# Nanobody variants against a SnoaL-like domain-containing protein

The target was a SnoaL-like domain-containing protein from Pseudomonadota.

Target sequence: MTPQEMIQFVDDLYTATGAGDWDKAASMLTDDFAVHEADSLPMAGTYRGKNALQELFVKVMGMCDVASLDRIETTAGKDHAVTLLSFRFADPDLAPAELCEVFKFRDGKCCEIKPYYFDPSVFHAATRAKAAASAA

Starting nanobody, numbered sequentially along the chain: QGQLVESGGGLVQPGGSLRLSCADAGSTLSFAHRAWYRQAPGKERELVARIFAGDYTDYADFVKGRFTISRDNAKSTLYLQMNSLKPEDTAMYYCARWGQDGNRQKVYWGQGTRVTVSA

Computed backbone of the complex, before any changes:
């Protein structure tokens, strides 16, 4: 894939997941697809297979109250693309969670996503805020 | 984007029941993440219930066991069955869904339906 094809692919993948079109999203992934969430995050772990993005979405939305996700910019190199993102939470006192997602490609499909958060503690604060509201 | 329209609110005595509905005129694909929120006068809007793809549900602790979220994808309608209502359930109830506008994904809100629980 060319860099421009990778950028368009990433835009199409976010469009599918943002619309809840999980069948379209799954068709863009390899059979051995994985997304790796760092050990520093409340959703830490590896999510595998063509349904991994849907499973991760359900988990994240269940553990905190996300208000929005902004896609800022995508850049691409030889075999990878990187998208800059910002999560905002429903609680206005919480700082946004800033991150990049690194996409790896094989055979015209995405085979790996690895998110990198600037400050993972913001996500932990968001999960604690939801847990506290639920207990009250 | 489609319009979310809530209905089914009203005045009810403590211990009573109501069923809220939310019609989602956004037509082409069901968005899997849908929710009910409420806002009492002078308070912050708070989550009541969510439903995800695969019908996984998530409830706030204060309503668990009394309320049931469900949906009918064929009618593009979200429901909240509220039983054993209490005066503290008095609030404006809002339907919400996760959606997309350009490079931003966000929660879209309905206009709300009023629920009053009064002795």
């Amino acid at each position: 894939m060319t860099p421009q094809e990778m950028i368009q692919f990433v835009d199409d993948l976010y469009t599918a997941t943002g619309a809840g079109d999980w069948d379209k999203a799954a068709s863009m992934l390899t059979d051995d697809f994985a997304v790796h969430e760092a050990d520093s995050l409340p959703m830490a772990g590896t999510y595998r297979g063509k349904n991994a993005l849907q499973e991760l979405f359900v988990k994240v939305m269940g553990m905190c109250d996300v208000a929005s996700l902004d896609r800022i910019e995508t850049t691409a190199g030889k075999d990878h693309a990187v998208t800059l993102l910002s999560f905002r939470f429903a609680d206005p006192d919480l700082a946004p969670a800033e991150l990049c997602e690194v996409f790896k490609f094989r055979d015209g499909k995405c085979c790996e996503i690895k998110p990198y958060y600037f400050d993972p503690s913001v996500f932990h604060a968001a999960t604690r805020a939801k847990a506290a509201a639920s207990a009250a | 984007q489609g319009q979310l329209v809530e209905s089914g609110g009203g005045l009810v005595q403590p211990g009573g029941s109501l069923r809220l509905s939310c019609a989602d005129a956004g037509s082409t694909l069901s968005f899997a993440h849908r929710a009910w929120y409420r806002q009492a006068p002078g308070k912050e809007r708070e989550l009541v219930a969510r439903i995800f793809a695969g019908d996984y549900t998530d409830y706030a602790d204060f309503v668990k066991g009394r309320f049931t979220i469900s949906r009918d994808n064929a009618k593009s309608t979200l429901y909240l069955q509220m039983n054993s209502l209490k005066p503290e359930d008095t609030a404006m109830y809002y339907c919400a869904r996760w959606g997309q506008d350009g490079n931003r994904q966000k929660v879209y809100w309905g206009q709300g339906t009023r629920v009053t629980v009064s002795a």

Every structure and binding outcome here is a computed prediction, not a measurement.

## Asn103Tyr

Changing Asn103 in the binder's CDR3 to tyrosine made the design far less likely to bind than the start, by the model. The asparagine had rested against target Arg71, and their backbones had shared a hydrogen bond. Tyrosine has the same backbone groups, so its bulk may have been the difficulty, but the variant had no reliable pose in which to check this.

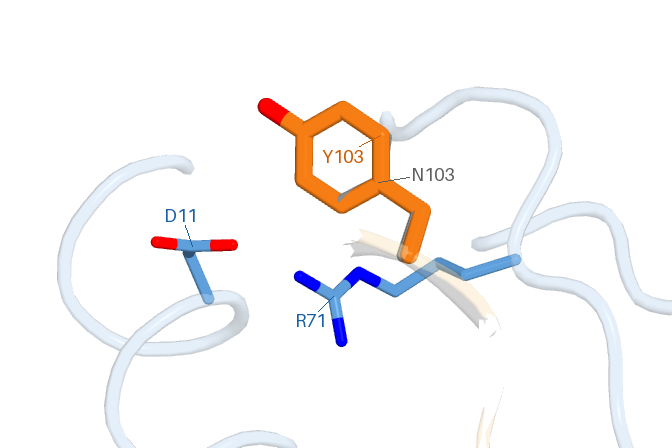
Asn103Tyr beside target Asp11 and Arg71, with the old side chain in gray, the new one in orange and target residues in blue. In every panel, a dashed line is a polar contact in that particular model; the discussion ignores those that don't recur across predictions.

## Gln100Met and Val107Arg

Two CDR3 changes to the start, Gln100Met and Val107Arg, sharply lowered the predicted likelihood of binding. Gln100 had lain against target Thr15 and Gly18 and hydrogen-bonded to the Thr15 backbone, while Val107 had paired its backbone with target Ala67. Methionine lacks glutamine's amide and arginine adds length and charge. Either could have contributed, and the new contacts were uncertain.

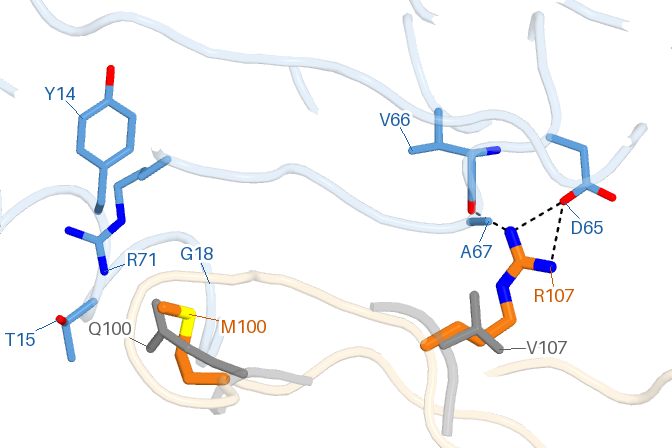
Gln100Met and Val107Arg, with target residues including Thr15, Gly18 and Ala67.

## Gly99Met and Arg104Leu

With Gly99Met and Arg104Leu in CDR3, the model rated binding far less likely than for the start. Gly99 had grazed target Gly18, and Arg104 had formed a salt bridge with target Asp70, despite the like charge of target Arg88 nearby. The variant could not be placed with confidence. Losing the bridge or glycine's flexibility were both plausible causes.

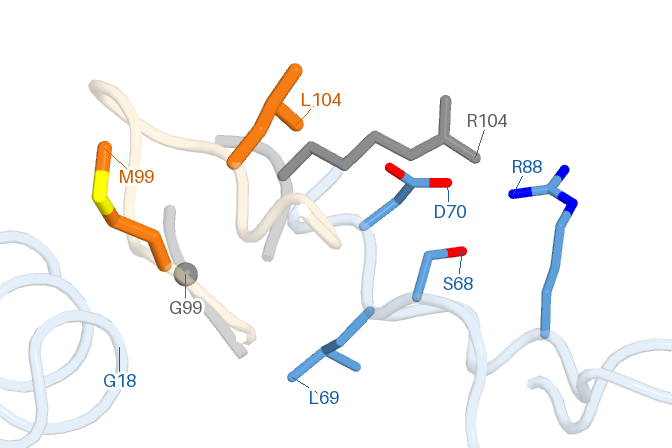
Gly99Met and Arg104Leu laid onto the earlier design's pose, near target Gly18, Asp70 and Arg88.

## Lys106Ser

Lys106Ser, also in CDR3, left the design less likely to bind than the start in the prediction. The lysine had leaned on target Ser68. Serine may have been too short to supply that packing, though no dependable pose confirmed it.

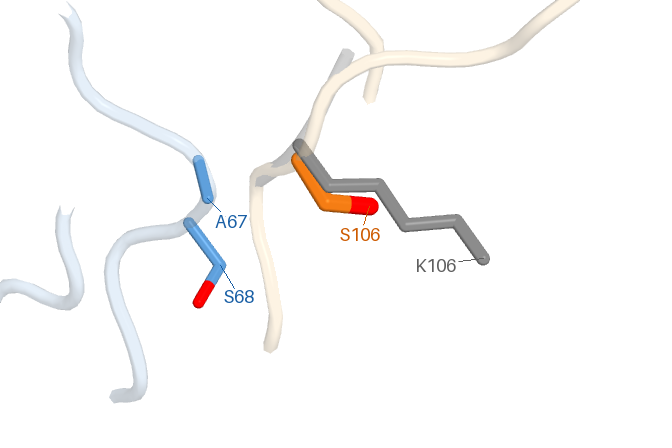
Lys106Ser next to target Ala67 and Ser68.

## Trp98Met

The CDR3 change Trp98Met made binding far less likely, by the model. Tryptophan had spanned target Phe57, Met61, Val66, Ser68 and Leu69, a mostly hydrophobic patch. The new arrangement was unresolved, but a thin, flexible methionine probably could not replace so broad a ring.

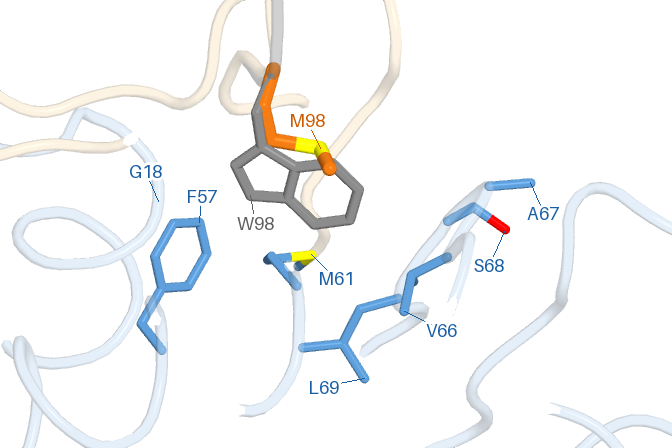
Trp98Met laid onto the earlier design's pose, among target Phe57, Met61, Val66, Ser68 and Leu69.

## Phe52Asp and Asn103Leu

Combining Phe52Asp in CDR2 with Asn103Leu in CDR3 gave a design predicted to be far less likely to bind, so the start remained the best design so far. Phe52 had covered target Val58 and Met61, nonpolar neighbours poorly suited to a carboxylate. Leucine meanwhile removed the amide beside target Arg71. No trustworthy pose emerged, and the two effects could not be separated.

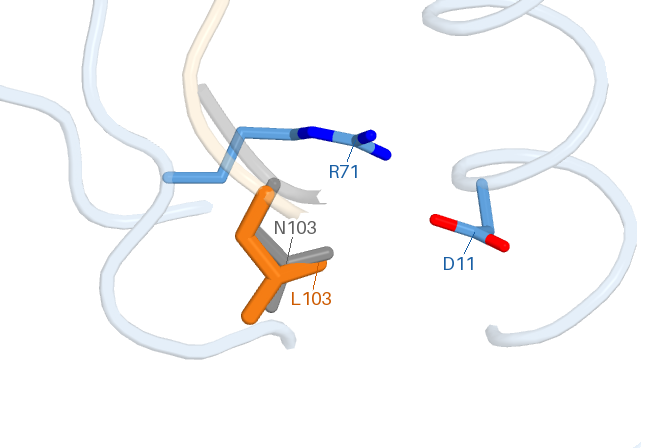
Asn103Leu beside target Asp11 and Arg71.

## Val107Tyr

Val107Tyr in CDR3 made the design more likely to bind than the start, by the model, and was carried forward. Valine had packed against target Ala67 and bonded to its backbone, whereas tyrosine only brushed target Met61, Val66 and Ala67. Binder Gln100 also lost its hydrogen bond and packing at target Thr15 and Gly18. These contacts did not explain the gain.

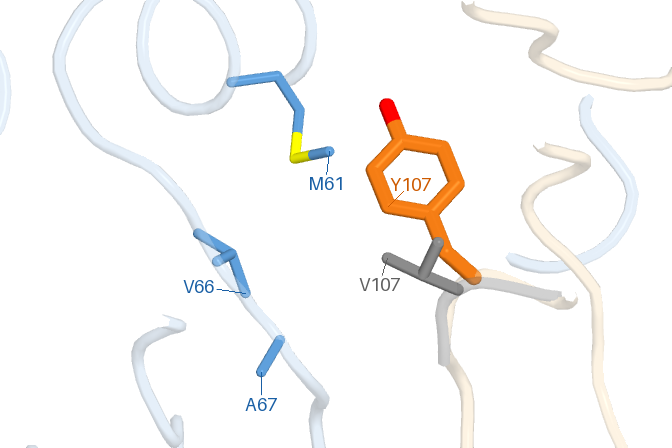
Val107Tyr with target Met61, Val66 and Ala67.

## Phe31Lys and Tyr107Ile

Phe31Lys in CDR1 and Tyr107Ile in CDR3 together made predicted binding less likely than for the best design so far. Phe31 had lain over target Gly20 and Asp21. Lysine kept the Gly20 contact and gained a backbone hydrogen bond with target Ala19, but formed no salt bridge with Asp21. Isoleucine skimmed target Val66 and Ala67 without reaching Met61. Elsewhere, binder Arg50 stopped packing against Met61, and a hydrogen bond to target Arg71 passed from binder Asn103 to Gly102. Neither change could be blamed alone.

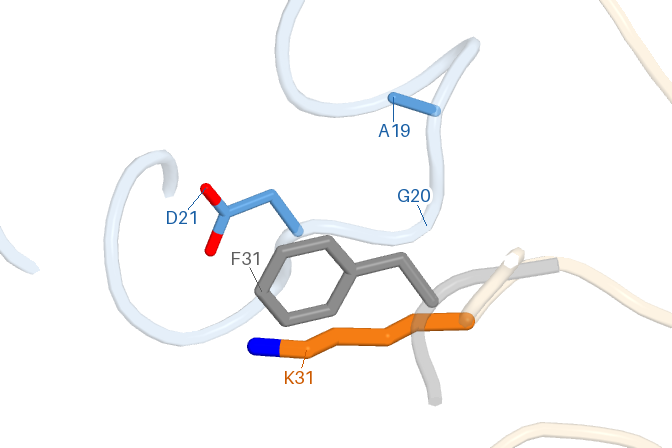
Phe31Lys near target Ala19, Gly20 and Asp21.

## Asp58Thr and Tyr107Arg

The modelled likelihood of binding fell steeply when Asp58Thr in CDR2 accompanied Tyr107Arg in CDR3. In the best design so far, Asp58 had only grazed target Gly62, and Tyr107 had also made only light contact. The variant lacked a reliable pose. Both designs bearing Arg107 fared badly, hinting that charge did not suit the nonpolar surroundings, but each carried another change.

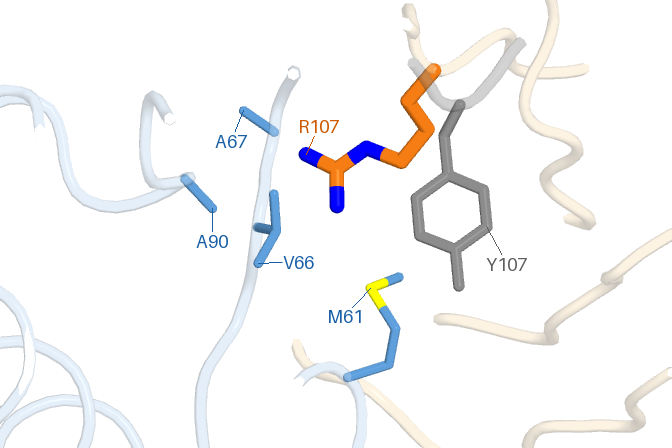
Tyr107Arg laid onto the earlier design's pose, with target Met61, Val66, Ala67 and Ala90.

## Phe31Ser and Trp98Tyr

A design with Phe31Ser in CDR1 and Trp98Tyr in CDR3 was less likely to bind than the best so far, by the model. Serine traded packing against target Gly20 and Asp21 for a backbone hydrogen bond with target Ala19. Tyrosine kept tryptophan's contact with target Met61 and reached Phe57, but gave up Ala67 and Ser68. Reduced aromatic surface at either position may have been the cost.

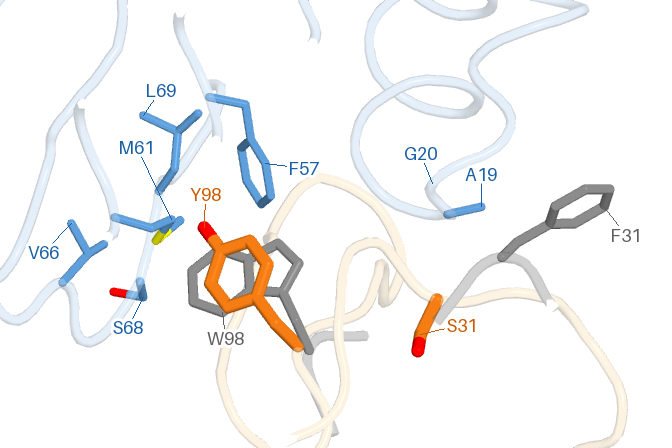
Phe31Ser and Trp98Tyr, with target residues including Ala19, Gly20, Phe57 and Met61.

## Tyr56Ser

Tyr56Ser in CDR2 left predicted binding about as likely as before and was not kept. Tyrosine had rested on target Gln54, while serine scarcely reached target Val58. Binder Gln100 regained its bond to target Thr15, but binder Phe31 lost its packing against target Gly20, and binder Ala53 its bond to Gln54. The ring at position 56 appeared dispensable here.

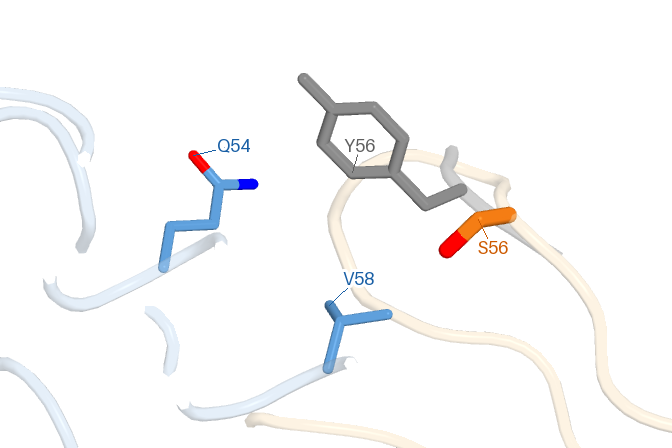
Tyr56Ser beside target Gln54 and Val58.

## Phe52Ile and Tyr56Gly

The model judged the CDR2 pair Phe52Ile and Tyr56Gly less likely to bind than the best design so far. Phe52 had covered target Phe57, Val58 and Met61, of which isoleucine retained only Val58, and glycine made no lasting contact. Binder Asn103 lost a bond to target Arg71, and new contacts elsewhere, including binder Ala53 against target Trp22, did not compensate. Since Ser56 had been tolerated, the lost Phe52 ring was a reasonable suspect, although glycine could also have loosened the loop.

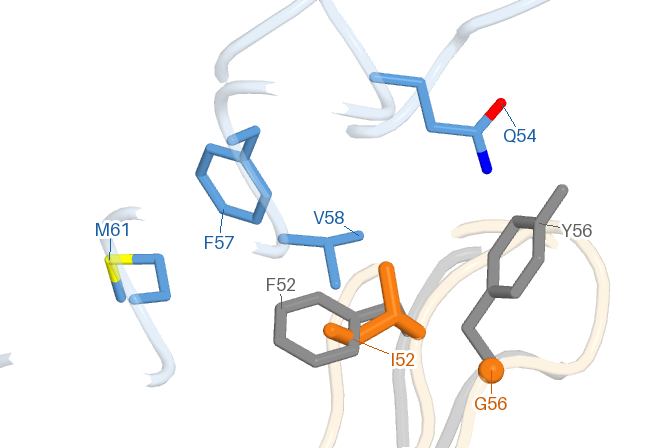
Phe52Ile and Tyr56Gly with target Gln54, Phe57, Val58 and Met61.

## Asn103Trp

Asn103Trp in CDR3 lowered the computed likelihood of binding. Tryptophan preserved the backbone pairing and packing with target Arg71 and also reached target Ile72, but lost asparagine's additional hydrogen bond to Arg71. Together with the tyrosine and leucine designs, this suggested that a small polar side chain suited the site better than extra bulk.

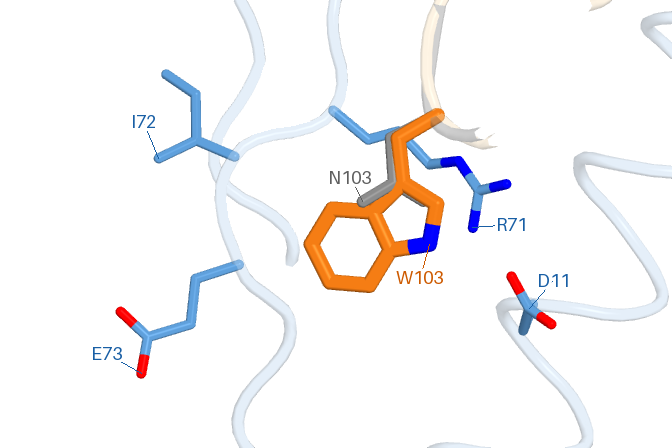
Asn103Trp among target Asp11, Arg71, Ile72 and Glu73.

## His33Met

With His33Met in CDR1, the design became more likely to bind, by the model, and the change was retained alongside Tyr107. Histidine had packed against target Phe57, whereas methionine engaged both Phe57 and Met61. A flexible nonpolar chain probably fitted this hydrophobic helix face better, enough to outweigh the lost bond between binder Ala53 and target Gln54.

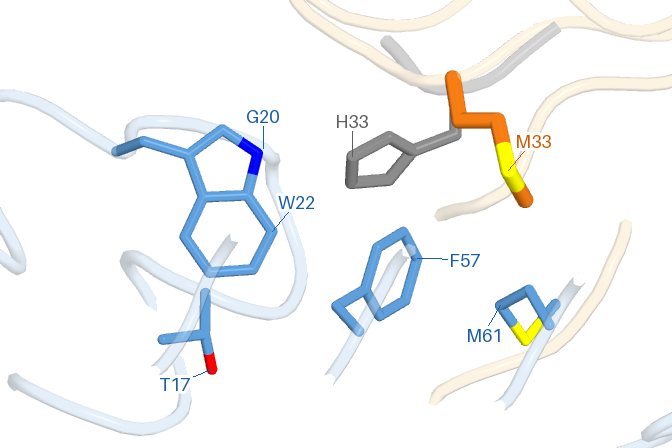
His33Met with target residues including Trp22, Phe57 and Met61.

## Ala32His

Ala32His in CDR1 made little difference to the predicted likelihood of binding and was not carried forward. Alanine had just brushed target Ala19. Histidine settled against Ala19 and Gly20, but binder Leu29 lost its own Ala19 contact, so the exchange may have been roughly even.

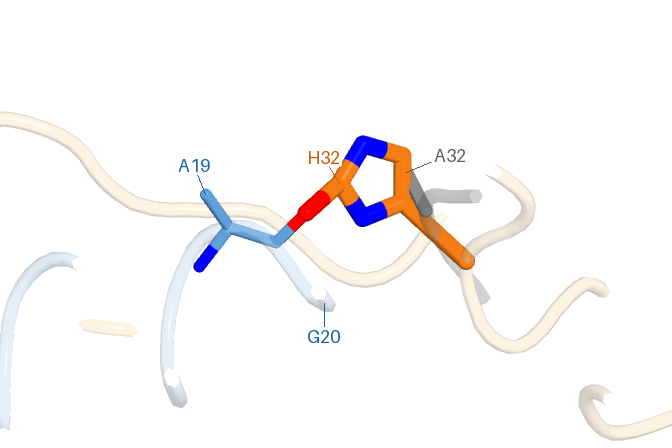
Ala32His next to target Ala19 and Gly20.

## Arg50Lys and Gln100Val

Arg50Lys in CDR2 and Gln100Val in CDR3 made binding more likely than for the best design so far, by the model, and both were kept. Arginine had hydrogen-bonded to the backbone of target Met61 while sitting near the like charge of target Lys130. Lysine bonded to the backbones of both Met61 and Cys64 without that close approach. Valine packed against target Thr15 and Gly18, which glutamine had by then only skimmed.

Elsewhere, binder framework residues Asp61 and Phe62 gained backbone hydrogen bonds with target Ser134, and binder Arg104 was no longer close to target Arg88. Less repulsion and closer packing may both have helped, but the credit belonged to the pair.

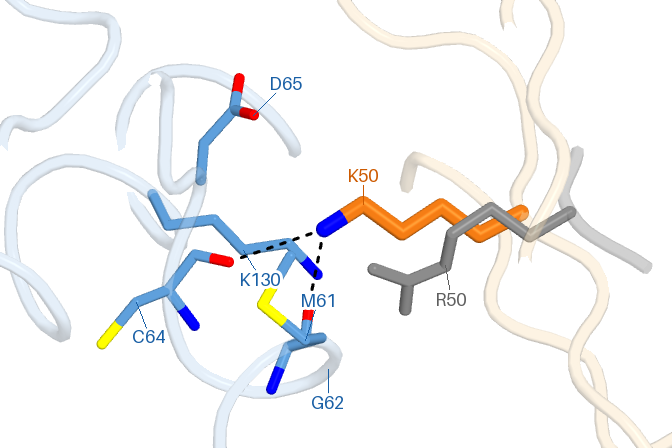
Arg50Lys with target Met61, Gly62, Cys64, Asp65 and Lys130.

## Ala53His and Gly54His

After Ala53His and Gly54His in CDR2, the design was about as likely to bind as the best so far in the prediction, and neither change was kept. His53 packed against target Trp22 and Gln54, which alanine had only grazed, and hydrogen-bonded to Gln54. Binder His54 lightly touched that same glutamine, where glycine had made no steady contact. Why the added contacts brought no benefit was unclear.

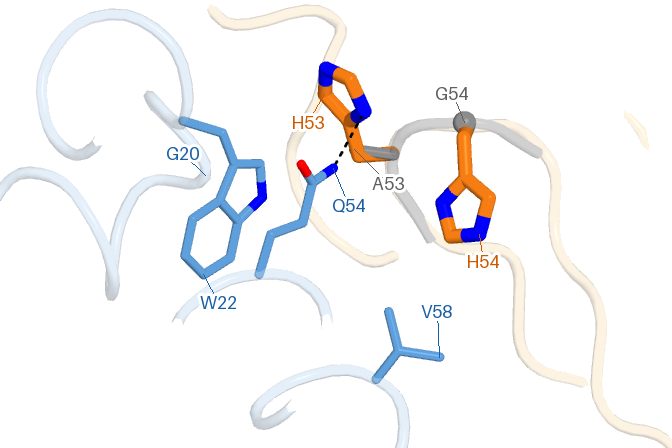
Ala53His and Gly54His near target Gly20, Trp22, Gln54 and Val58.

## What this target wants from a binder

The best design overall carried His33Met, Arg50Lys, Gln100Val and Val107Tyr. By the model, it was far more likely to bind than the start, and its interface was predicted with confidence.

Final sequence: QGQLVESGGGLVQPGGSLRLSCADAGSTLSFAMRAWYRQAPGKERELVAKIFAGDYTDYADFVKGRFTISRDNAKSTLYLQMNSLKPEDTAMYYCARWGVDGNRQKYYWGQGTRVTVSA

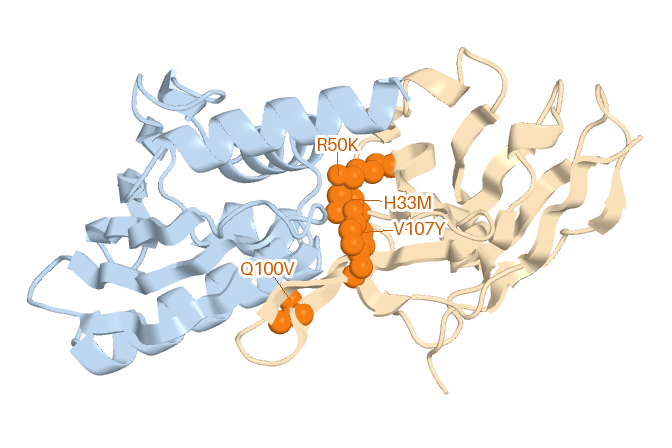
The whole final complex, with the target in pale blue, the binder in pale orange and side chains that differ from the start as orange spheres.

The predictions favored nonpolar cover for the target helix bearing Phe57, Val58 and Met61, supplied by the rings of binder Trp98 and Phe52 and by flexible Met33. Along the target strand, they favored a polar CDR3 segment, with Asn103 bonded to target Arg71, Arg104 bridged to target Asp70, and the Gln105 backbone paired with target Leu69.

Binder Lys50 and Val100 were favored as a pair, one donating hydrogen bonds to the target backbone and the other packing compactly against a helix. Tyrosine was preferred at binder position 107 for reasons the contacts left open. The final model also linked binder Tyr37 to target Asp65, binder Asp58 to target Lys130, and the framework backbone to target Ser134, though no design tested these contacts alone.

The predictions disfavored large aromatics at binder position 103, methionine at 98 and serine at 106. Paired changes gave more tentative warnings against replacing Phe31, Phe52 or Arg104, and against arginine at 107. Extra contacts from positions 32, 53 and 54 brought no predicted advantage.